Biochemist: This site on a bacterial AraC-type arabinose-binding/dimerisation domain-containing protein offers loops bearing proline and valine beside an aromatic helix, with charged residues close by. How does a binder cover the nonpolar surfaces while also suiting the charges?

The target is: MPVHNWDKLERVALNPVITGKVVQTEKAMVARITCPVGQVNMHTHDFDQITNMLRGKMRWVIEGEGEFIVGPNDVMLMKAGLAHGGEVLEEAEYLDVFVPPRQDFSWYKQKL

The starting minibinder, 87 residues long, is: MSEEEERREAERLKKMLRELIDDLIRQAAAMPPGPLSEDRLEGVAWMEEVKARIDNMDADSLRAIIKAVRELGMLLGLEVSDKYVLR

Folding the sequences together gives this model.
């Protein structure tokens, strides 16, 4: 089925902090994510990430680029390898595009 | 669901999730050394991270997390009580 509806998709725990809904092709993943107020530790990954803010507010640090306050309609580009993280100031909802699709969501099932 | 109903539901789910996590951590601490010992340590760390953020989660997120914690408990060989089943 090539047509999906975000409201009808199952919300799942992606890691201990983030829940969301996921669709993907072989080449890209889109995740609609809700992130609560709080700290997000600086981290890196080996995929490109494009974050499209839908609601909320974040103070985000991207290695080599600086610190940014982002809110609705802002778009962040985070190339593979760049450390990023910061603080969610108001509960945020956003669309992440990952290229290639990430494999680390629901990691606890993969470990066990 | 009205805003008030959602707020009450979120508080109910927060209580349920705290109790579930505390129960599973208590069980993990009582388990003798065995094949799942390392996995239980990692699972406890995962659940502690959840616990630190419960107050900031909405009801939809709490439901997703409760399901994940129940699954984790079963994978770790712990008893997951039916009292933590989502209604």
């Amino acid at each position: 089925m090539p047509v999906h509806n975000w409201d009808k998709l199952e919300r799942v725990a992606l890691n201990p902090v983030i829940t969301g809904k996921v669709v993907q092709t072989e080449k890209a993943m889109v995740a609609r994510i809700t992130c609560p107020v709080g700290q997000v530790n600086m981290h890196t990954h080996d995929f490109d990430q494009i974050t499209n803010m839908l609601r909320g507010k974040m103070r985000w640090v991207i290695e080599g680029e600086g610190e940014f306050i982002v809110g609705p309609n802002d778009v962040m580009l985070m190339k593979a390898g760049l450390a990023h993280g910061g603080e969610v100031l108001e509960e945020a909802e956003y669309l992440d595009v990952f290229v290639p699709p990430r494999q680390d969501f629901s990691w606890y099932k993969q470990k066990l | 669901m009205s805003e008030e109903e959602e707020r009450r539901e979120a508080e109910r789910l927060k209580k349920m999730l705290r109790e579930l996590i505390d129960d599973l951590i208590r069980q993990a601490a009582a388990m003798p050394p065995g094949p799942l010992s390392e996995d239980r340590l990692e699972g406890v760390a995962w659940m502690e991270e959840v616990k630190a953020r419960i107050d900031n989660m909405d009801a939809d997120s709490l439901r997703a997390i409760i399901k994940a914690v129940r699954e984790l408990g079963m994978l770790l060989g712990l008893e997951v009580s039916d009292k933590y089943v989502l209604r």

Structural biologist: All structures and binding effects here are computed, not measured. The binder's helix 2 lays Trp46 against the target's Asn15, Pro16, Trp107 and Tyr108. Helix 3 runs past the target's Thr19, Arg11 and Val12 toward Tyr108 and Leu112. Each variant is compared with the parent, the best design up to that point.

Biochemist: What happens with A68G and L76F? In helix 3, Ala68 rests on the target's Tyr108 and Leu76 on its Leu112.

Structural biologist: The variant underperforms in silico, and the parent stays. It cannot be placed reliably on the target, so contacts offer no explanation. Glycine may loosen the helix, or phenylalanine may fit poorly.

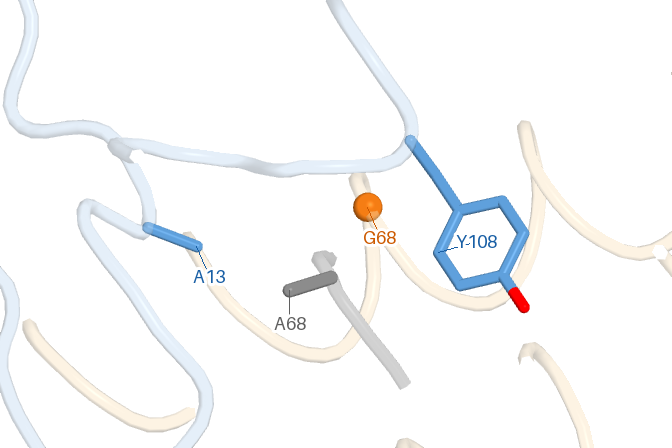
A68G is shown near target Ala13 and Tyr108, with the old side chain gray, the new one orange and target residues blue. These views use one predicted model apiece and draw its polar contacts as dashes; a bond that most other predictions lack is treated as absent in the text.

Biochemist: And E49Y with A64S? Glu49 in helix 2 lies against target Pro16 and Val17, and Ala64 in helix 3 against target Arg11 and Val12.

Structural biologist: Predicted affinity is lower, so neither is kept. Again the binding geometry is uncertain, and I cannot separate the effect of the added ring from that of the added hydroxyl.

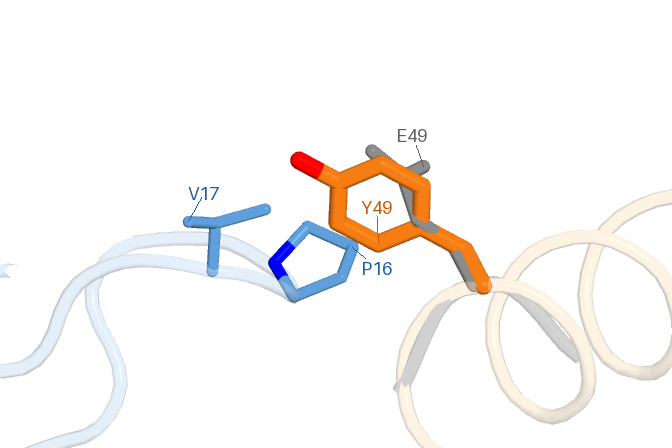
E49Y appears beside target Pro16 and Val17, with the variant laid onto the earlier design's pose.

Biochemist: What about D60A and S61R in helix 3? Asp60 grazes the target's Arg11, while Ser61 hydrogen-bonds to its Thr19.

Structural biologist: The pair is predicted to be harmful and is dropped. No dependable arrangement emerges, though a long arginine would plausibly struggle to replace serine's short-range hydrogen bond.

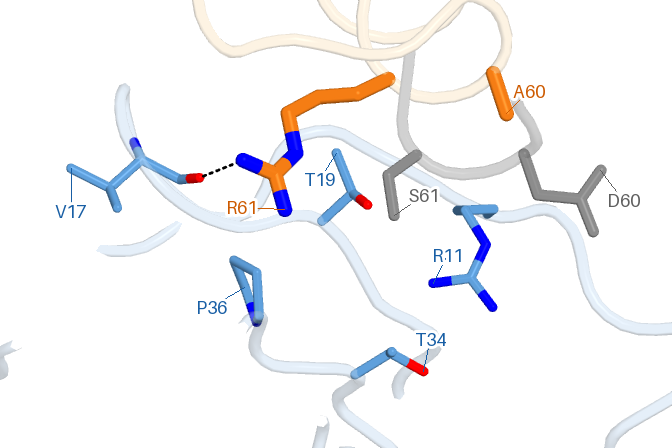
S61R and D60A are shown with target Arg11, Val17, Thr19, Thr34 and Pro36.

Biochemist: What does R53Y do? Arg53 in helix 2 leans on the target's Val17.

Structural biologist: The modelled interface improves, and this becomes the parent. Tyr53 keeps target Val17 and also reaches target Pro36, while binder Glu42 gains contact with target Trp107. An aromatic ring probably suits these nonpolar loop residues better than a flexible, charged side chain does.

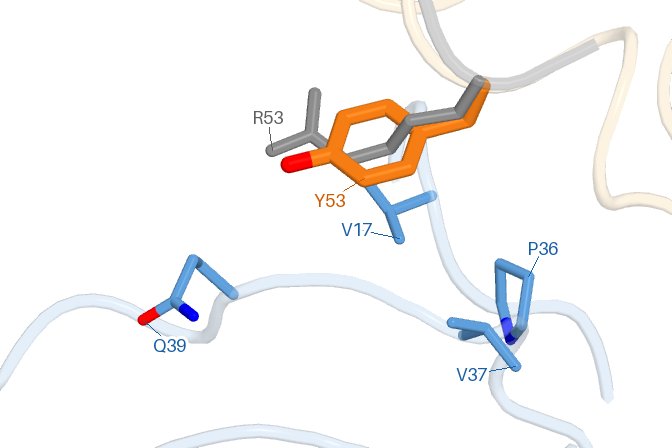
R53Y is shown among target Val17, Pro36, Val37 and Gln39.

Biochemist: How about E42D and E49Q in helix 2? Glu42 touches target Trp107 and forms a salt bridge with target Lys111; Glu49 meets the target's Pro16 and Val17.

Structural biologist: They are predicted to be harmless but bring no clear gain, so the parent stands. Asp42 preserves both interactions, and Gln49 holds Pro16 while losing Val17. These conservative changes apparently leave enough of the chemistry intact.

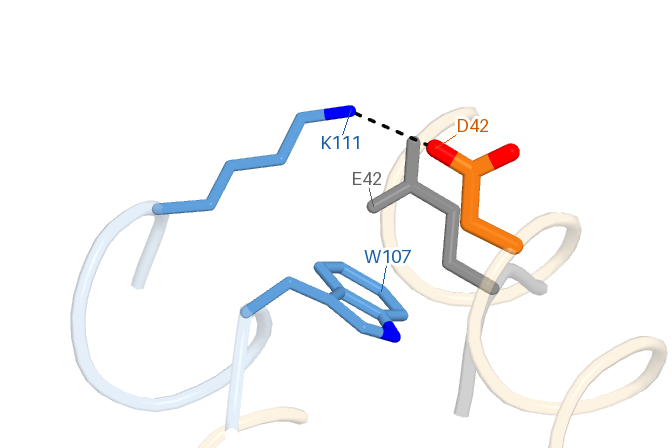
E42D is shown beside target Trp107 and Lys111.

Biochemist: And V50A with D58T? Val50 in helix 2 contacts target Pro16, and Asp58, in the following loop, sits near target Glu91.

Structural biologist: This variant is far superior by the score, and both substitutions carry forward. Ala50 still contacts Pro16, Thr58 only brushes Glu91, and binder Trp46 now reaches target Ala13. Removing the aspartate probably relieves repulsion between negative charges, and alanine may let the helix settle closer. Their separate contributions are unknown.

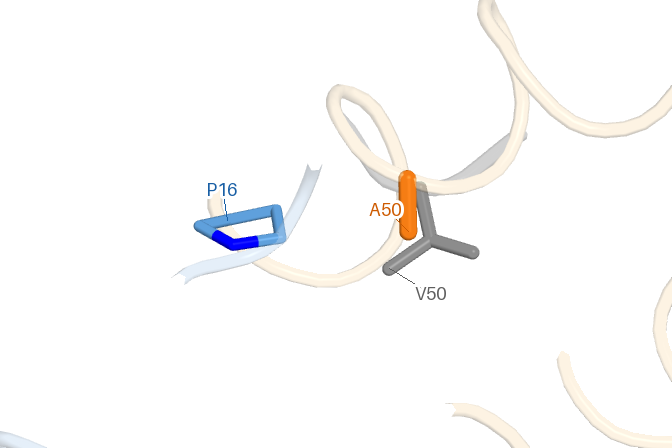
V50A is shown against target Pro16.

Biochemist: What comes of A50V and L72F? Ala50 sits on target Pro16, and Leu72 in helix 3 on target Tyr108.

Structural biologist: The modelled interface deteriorates sharply, so the parent is retained. Val50 still meets Pro16, and Phe72 touches target Trp107 as well as Tyr108, but binder Trp46 loses target Ala13 and Tyr108. The extra bulk may displace the tryptophan.

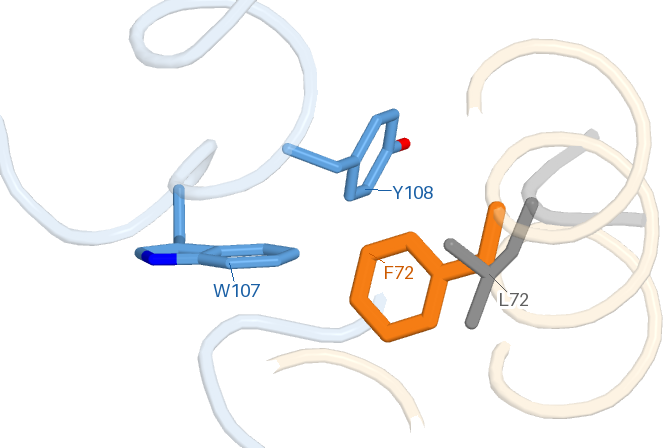
L72F appears next to target Trp107 and Tyr108.

Biochemist: Suppose A50V, at that same proline, comes with L75M? Leu75 in helix 3 lies across the target's Tyr108 and Leu112.

Structural biologist: That combination is inferior by the score and is set aside. Met75 keeps both contacts and adds target Lys109. Val50 remains on Pro16, but binder Trp46 again loses target Ala13. The recurrence suggests that valine crowds this spot, although neither variant isolates it.

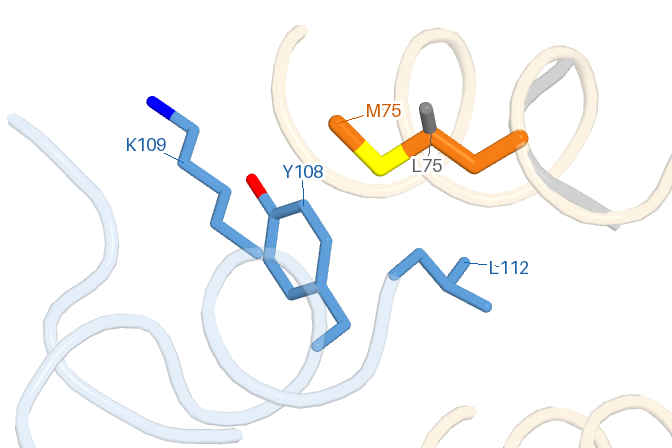
L75M is shown with target Tyr108, Lys109 and Leu112.

Biochemist: What about I65R and A68G in helix 3? Ile65 contacts target Ala13 and Thr19, and Ala68 now only skims target Ala13 and Tyr108.

Structural biologist: Predicted affinity is lower, and neither is adopted. Arg65 touches Ala13 and Pro16 on the target and hydrogen-bonds to its backbone from Asn15 through Ile18, while the Gly68 backbone bonds to Tyr108. However, binder Glu49 leaves target Val17, and binder Ser61 loses its packing against Thr19. The new bonds may not repay the cost of burying a charge and putting glycine in a helix.

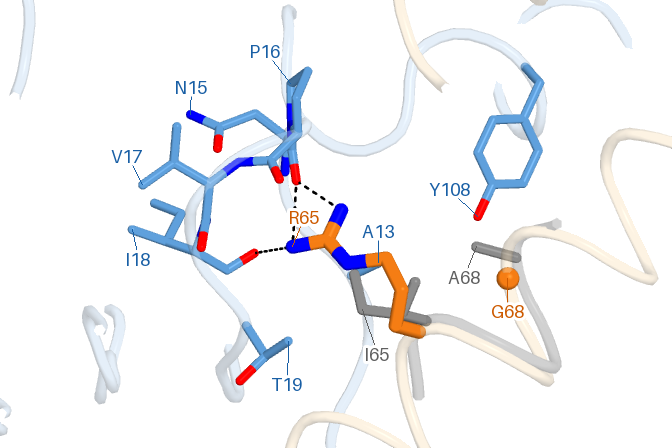
I65R and A68G are shown with target Ala13, Asn15 through Thr19, and Tyr108.

Biochemist: And A50S with A68I? Those alanines sit, respectively, against target Pro16 and just within reach of target Ala13 and Tyr108.

Structural biologist: The variant underperforms badly in silico and is discarded. With no trustworthy placement, I can only suggest that serine is too polar beside the proline, or that isoleucine needs more room than is available.

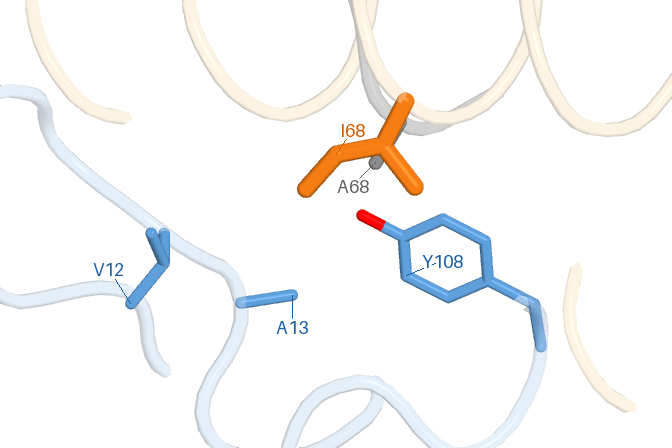
A68I appears near target Val12, Ala13 and Tyr108.

Biochemist: How do M57L and I65Q fare? Met57 in the binder's loop lightly touches target Pro16 and Val17; Ile65 rests on target Ala13 and Thr19.

Structural biologist: Together they are predicted to be harmful, leaving the parent in place. Leu57 contacts target Pro36, and Gln65 trades isoleucine's contacts for hydrogen bonds to the backbone of target Asn15 and Pro16. As with arginine, polar bonds may be a poor exchange for nonpolar packing here.

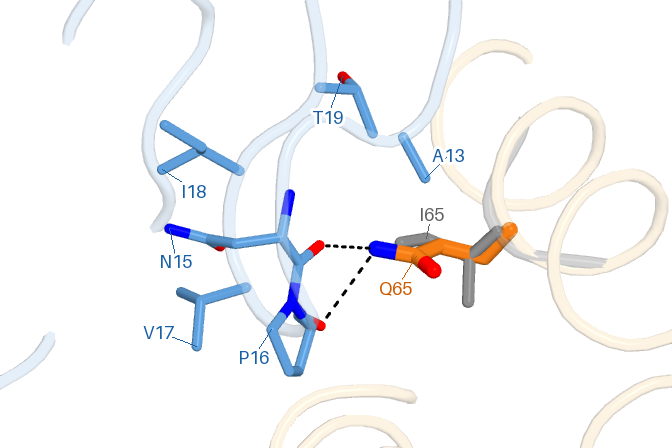
I65Q is shown beside target Ala13 and Asn15 through Thr19.

Biochemist: What if M57L comes with L72A? Met57 has those faint loop contacts, and Leu72 presses on target Tyr108.

Structural biologist: Predicted affinity is much lower, so both are dropped. Ala72 still touches Tyr108, but presumably covers less of its ring. Leu57 again meets target Pro36, while binder Tyr53 loses both that proline and a hydrogen bond it makes in the parent to the backbone of target Gln39. Either disturbance could contribute.

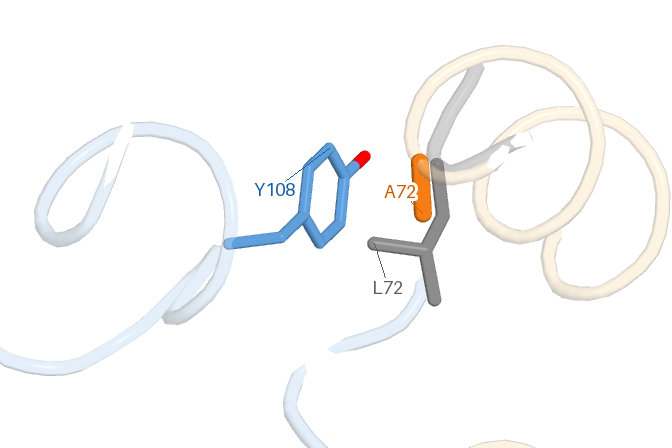
L72A is shown against target Tyr108.

Biochemist: And W46F with A64Y? Trp46 spans the target's Ala13, Asn15, Pro16, Trp107 and Tyr108, and Ala64 nestles against its Arg11, Val12 and Thr19.

Structural biologist: The modelled interface deteriorates, and the parent stays. Phe46 misses Ala13, and Tyr64 retains only Arg11. Binder Ser61 loses Thr19 and binder Tyr53 loses target Pro36, although binder residues 56 to 58 gain contacts. A smaller ring at one position and a much larger side chain at the other may shift how the helices sit.

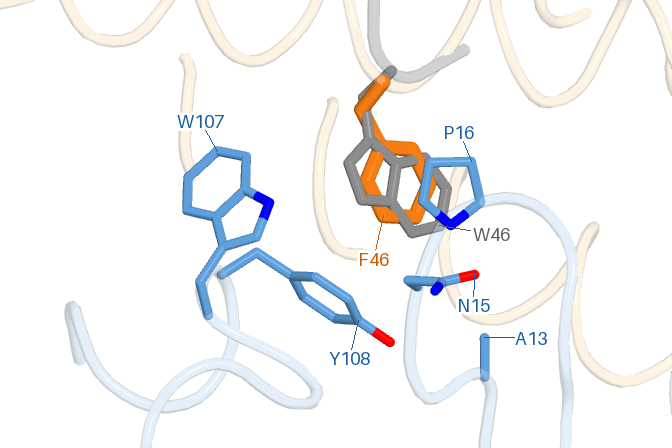
W46F appears among target Ala13, Asn15, Pro16, Trp107 and Tyr108.

Biochemist: What about A64L and I65V? Ala64 meets target Arg11, Val12 and Thr19, while Ile65 meets target Ala13 and Thr19.

Structural biologist: By the score this variant is far inferior, and it is not kept. Leu64 loses Val12, and Val65 has only a marginal contact with Ala13. Binder Ser61 switches its hydrogen bond from Thr19 to Arg11, and binder Asn56 gains packing against target Val37. Leucine may prop the helix away just where valine shortens its reach.

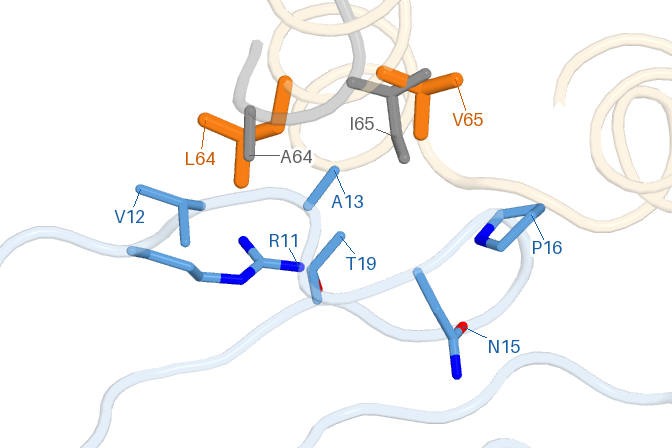
A64L and I65V are shown with target Arg11, Val12, Ala13, Asn15, Pro16 and Thr19.

Biochemist: How about E42T and N56I in helix 2? Glu42 contacts target Trp107 and pairs with target Lys111; Asn56 hydrogen-bonds to the backbone of target Val37.

Structural biologist: The pair underperforms in silico and is left behind. Thr42 keeps Trp107 without the salt bridge, and Ile56 touches target Pro36 in place of the hydrogen bond. Binder Tyr53 loses target Pro36 and Gln39, and binder Trp46 loses target Tyr108. Isoleucine may be competing with Tyr53 for the proline.

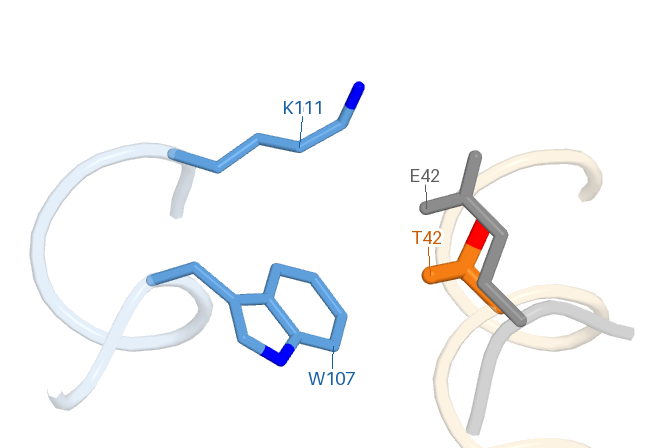
E42T is shown near target Trp107 and Lys111.

Biochemist: What does W46V do alone? The tryptophan bridges the target's loop around Pro16 and its helix at Trp107 and Tyr108.

Structural biologist: It is predicted to be very harmful, so tryptophan stays. Val46 reaches only Pro16 and Trp107. The binder's Glu42 also loses Trp107, and its Leu72 and Leu75 lose Tyr108. The broad indole ring therefore seems to support the packing of both helices.

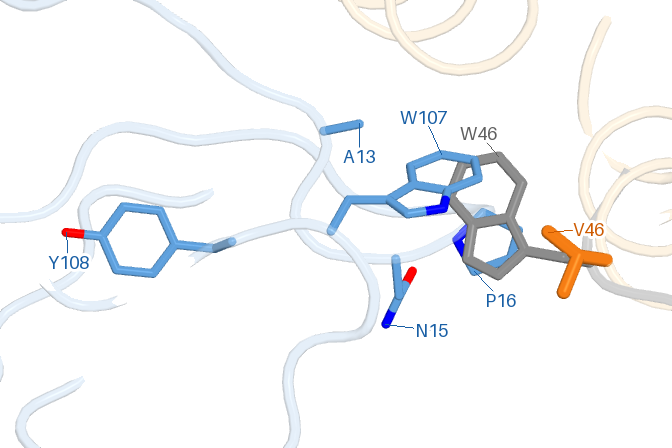
W46V is shown with target Ala13, Asn15, Pro16, Trp107 and Tyr108.

Biochemist: And G43E with E49S in helix 2? Gly43 scarcely reaches target Trp107, and Glu49 lies along target Pro16 and Val17.

Structural biologist: Predicted affinity is far lower, and the parent is unchanged. Glu43 hydrogen-bonds to Trp107 and forms a salt bridge with target Lys111, but Ser49 makes no lasting contact. Binder Tyr53 and Ile65 gain loop contacts, whereas binder Glu42 loses Trp107 and binder Trp46 loses target Ala13 and Tyr108. Filling the space beside glycine while shortening residue 49 may tilt the helix.

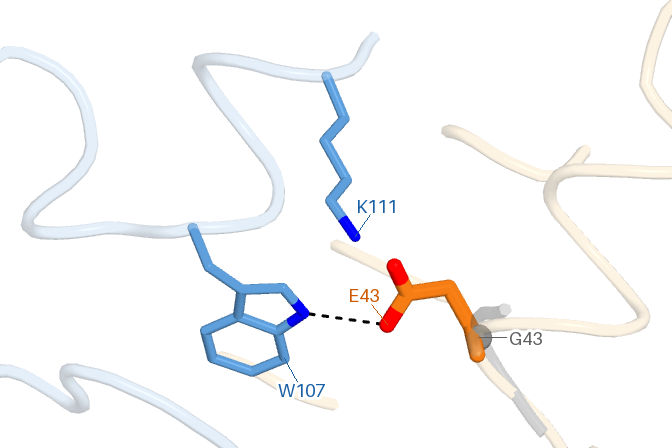
G43E appears beside target Trp107 and Lys111, with the old binder laid onto the new pose.

Biochemist: What about E42R and T58R? Glu42 has its contact with target Trp107 and salt bridge to target Lys111, while Thr58 just grazes target Glu91.

Structural biologist: This variant outperforms the parent in silico and replaces it. Arg58 forms a salt bridge with Glu91, despite the target's Arg55 nearby. Arg42 keeps Trp107 but gives up the bridge to Lys111. Binder Asp60 now pairs with target Arg11 and binder Tyr53 adds target Gly38, though binder Trp46 loses Trp107. The new charge pairs plausibly outweigh the losses, but neither substitution can be credited alone.

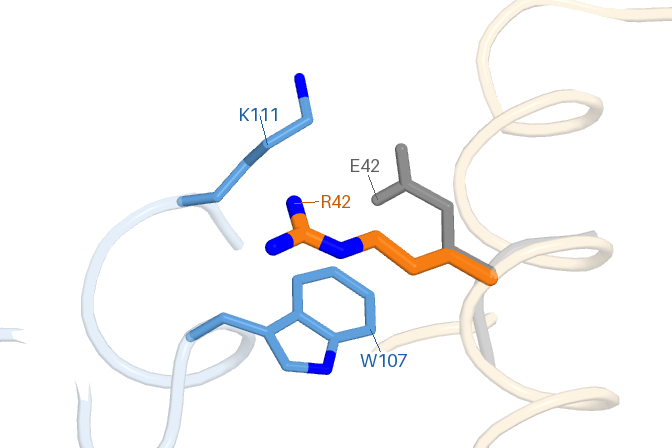
E42R is shown next to target Trp107 and Lys111.

Biochemist: Which design comes out best overall?

Structural biologist: That one, which is far superior to the start by the score and has a confidently predicted interface. Relative to the start, it carries E42R, V50A, R53Y and D58R.

Its sequence is: MSEEEERREAERLKKMLRELIDDLIRQAAAMPPGPLSEDRLRGVAWMEEAKAYIDNMRADSLRAIIKAVRELGMLLGLEVSDKYVLR

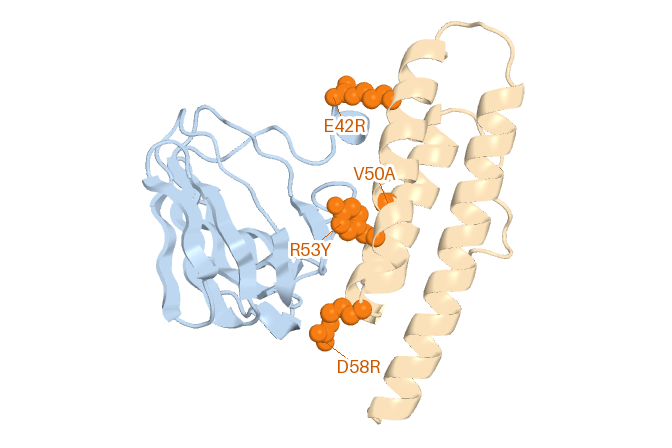
The whole final complex shows the target in pale blue and the binder in pale orange, with side chains that differ from the start as orange spheres.

Biochemist: So what does this target want from a binder?

Structural biologist: The predictions favor tryptophan at binder position 46, spanning target Pro16 and Tyr108, and tyrosine at 53, against target Val17 and Pro36. Single substitutions support those choices; the rest is inferred from pairs.

Around them, the models prefer small binder residues: glycine at 43 and alanine at 50, 64 and 68. They favor Ile65 against target Thr19, Leu72 and Leu75 against target Tyr108, and a side chain at 49 long enough to reach target Pro16. Binder Ser61 and Asn56 supply hydrogen bonds to the target's Thr19 and Val37 backbone, respectively. Near target Glu91, position 58 does better neutral or positive, while position 42 tolerates either charge.

The predictions argue against shrinking the large nonpolar side chains, crowding the small positions or making position 65 polar. An added hydrogen bond or salt bridge is not expected to help if it disrupts the packing around it.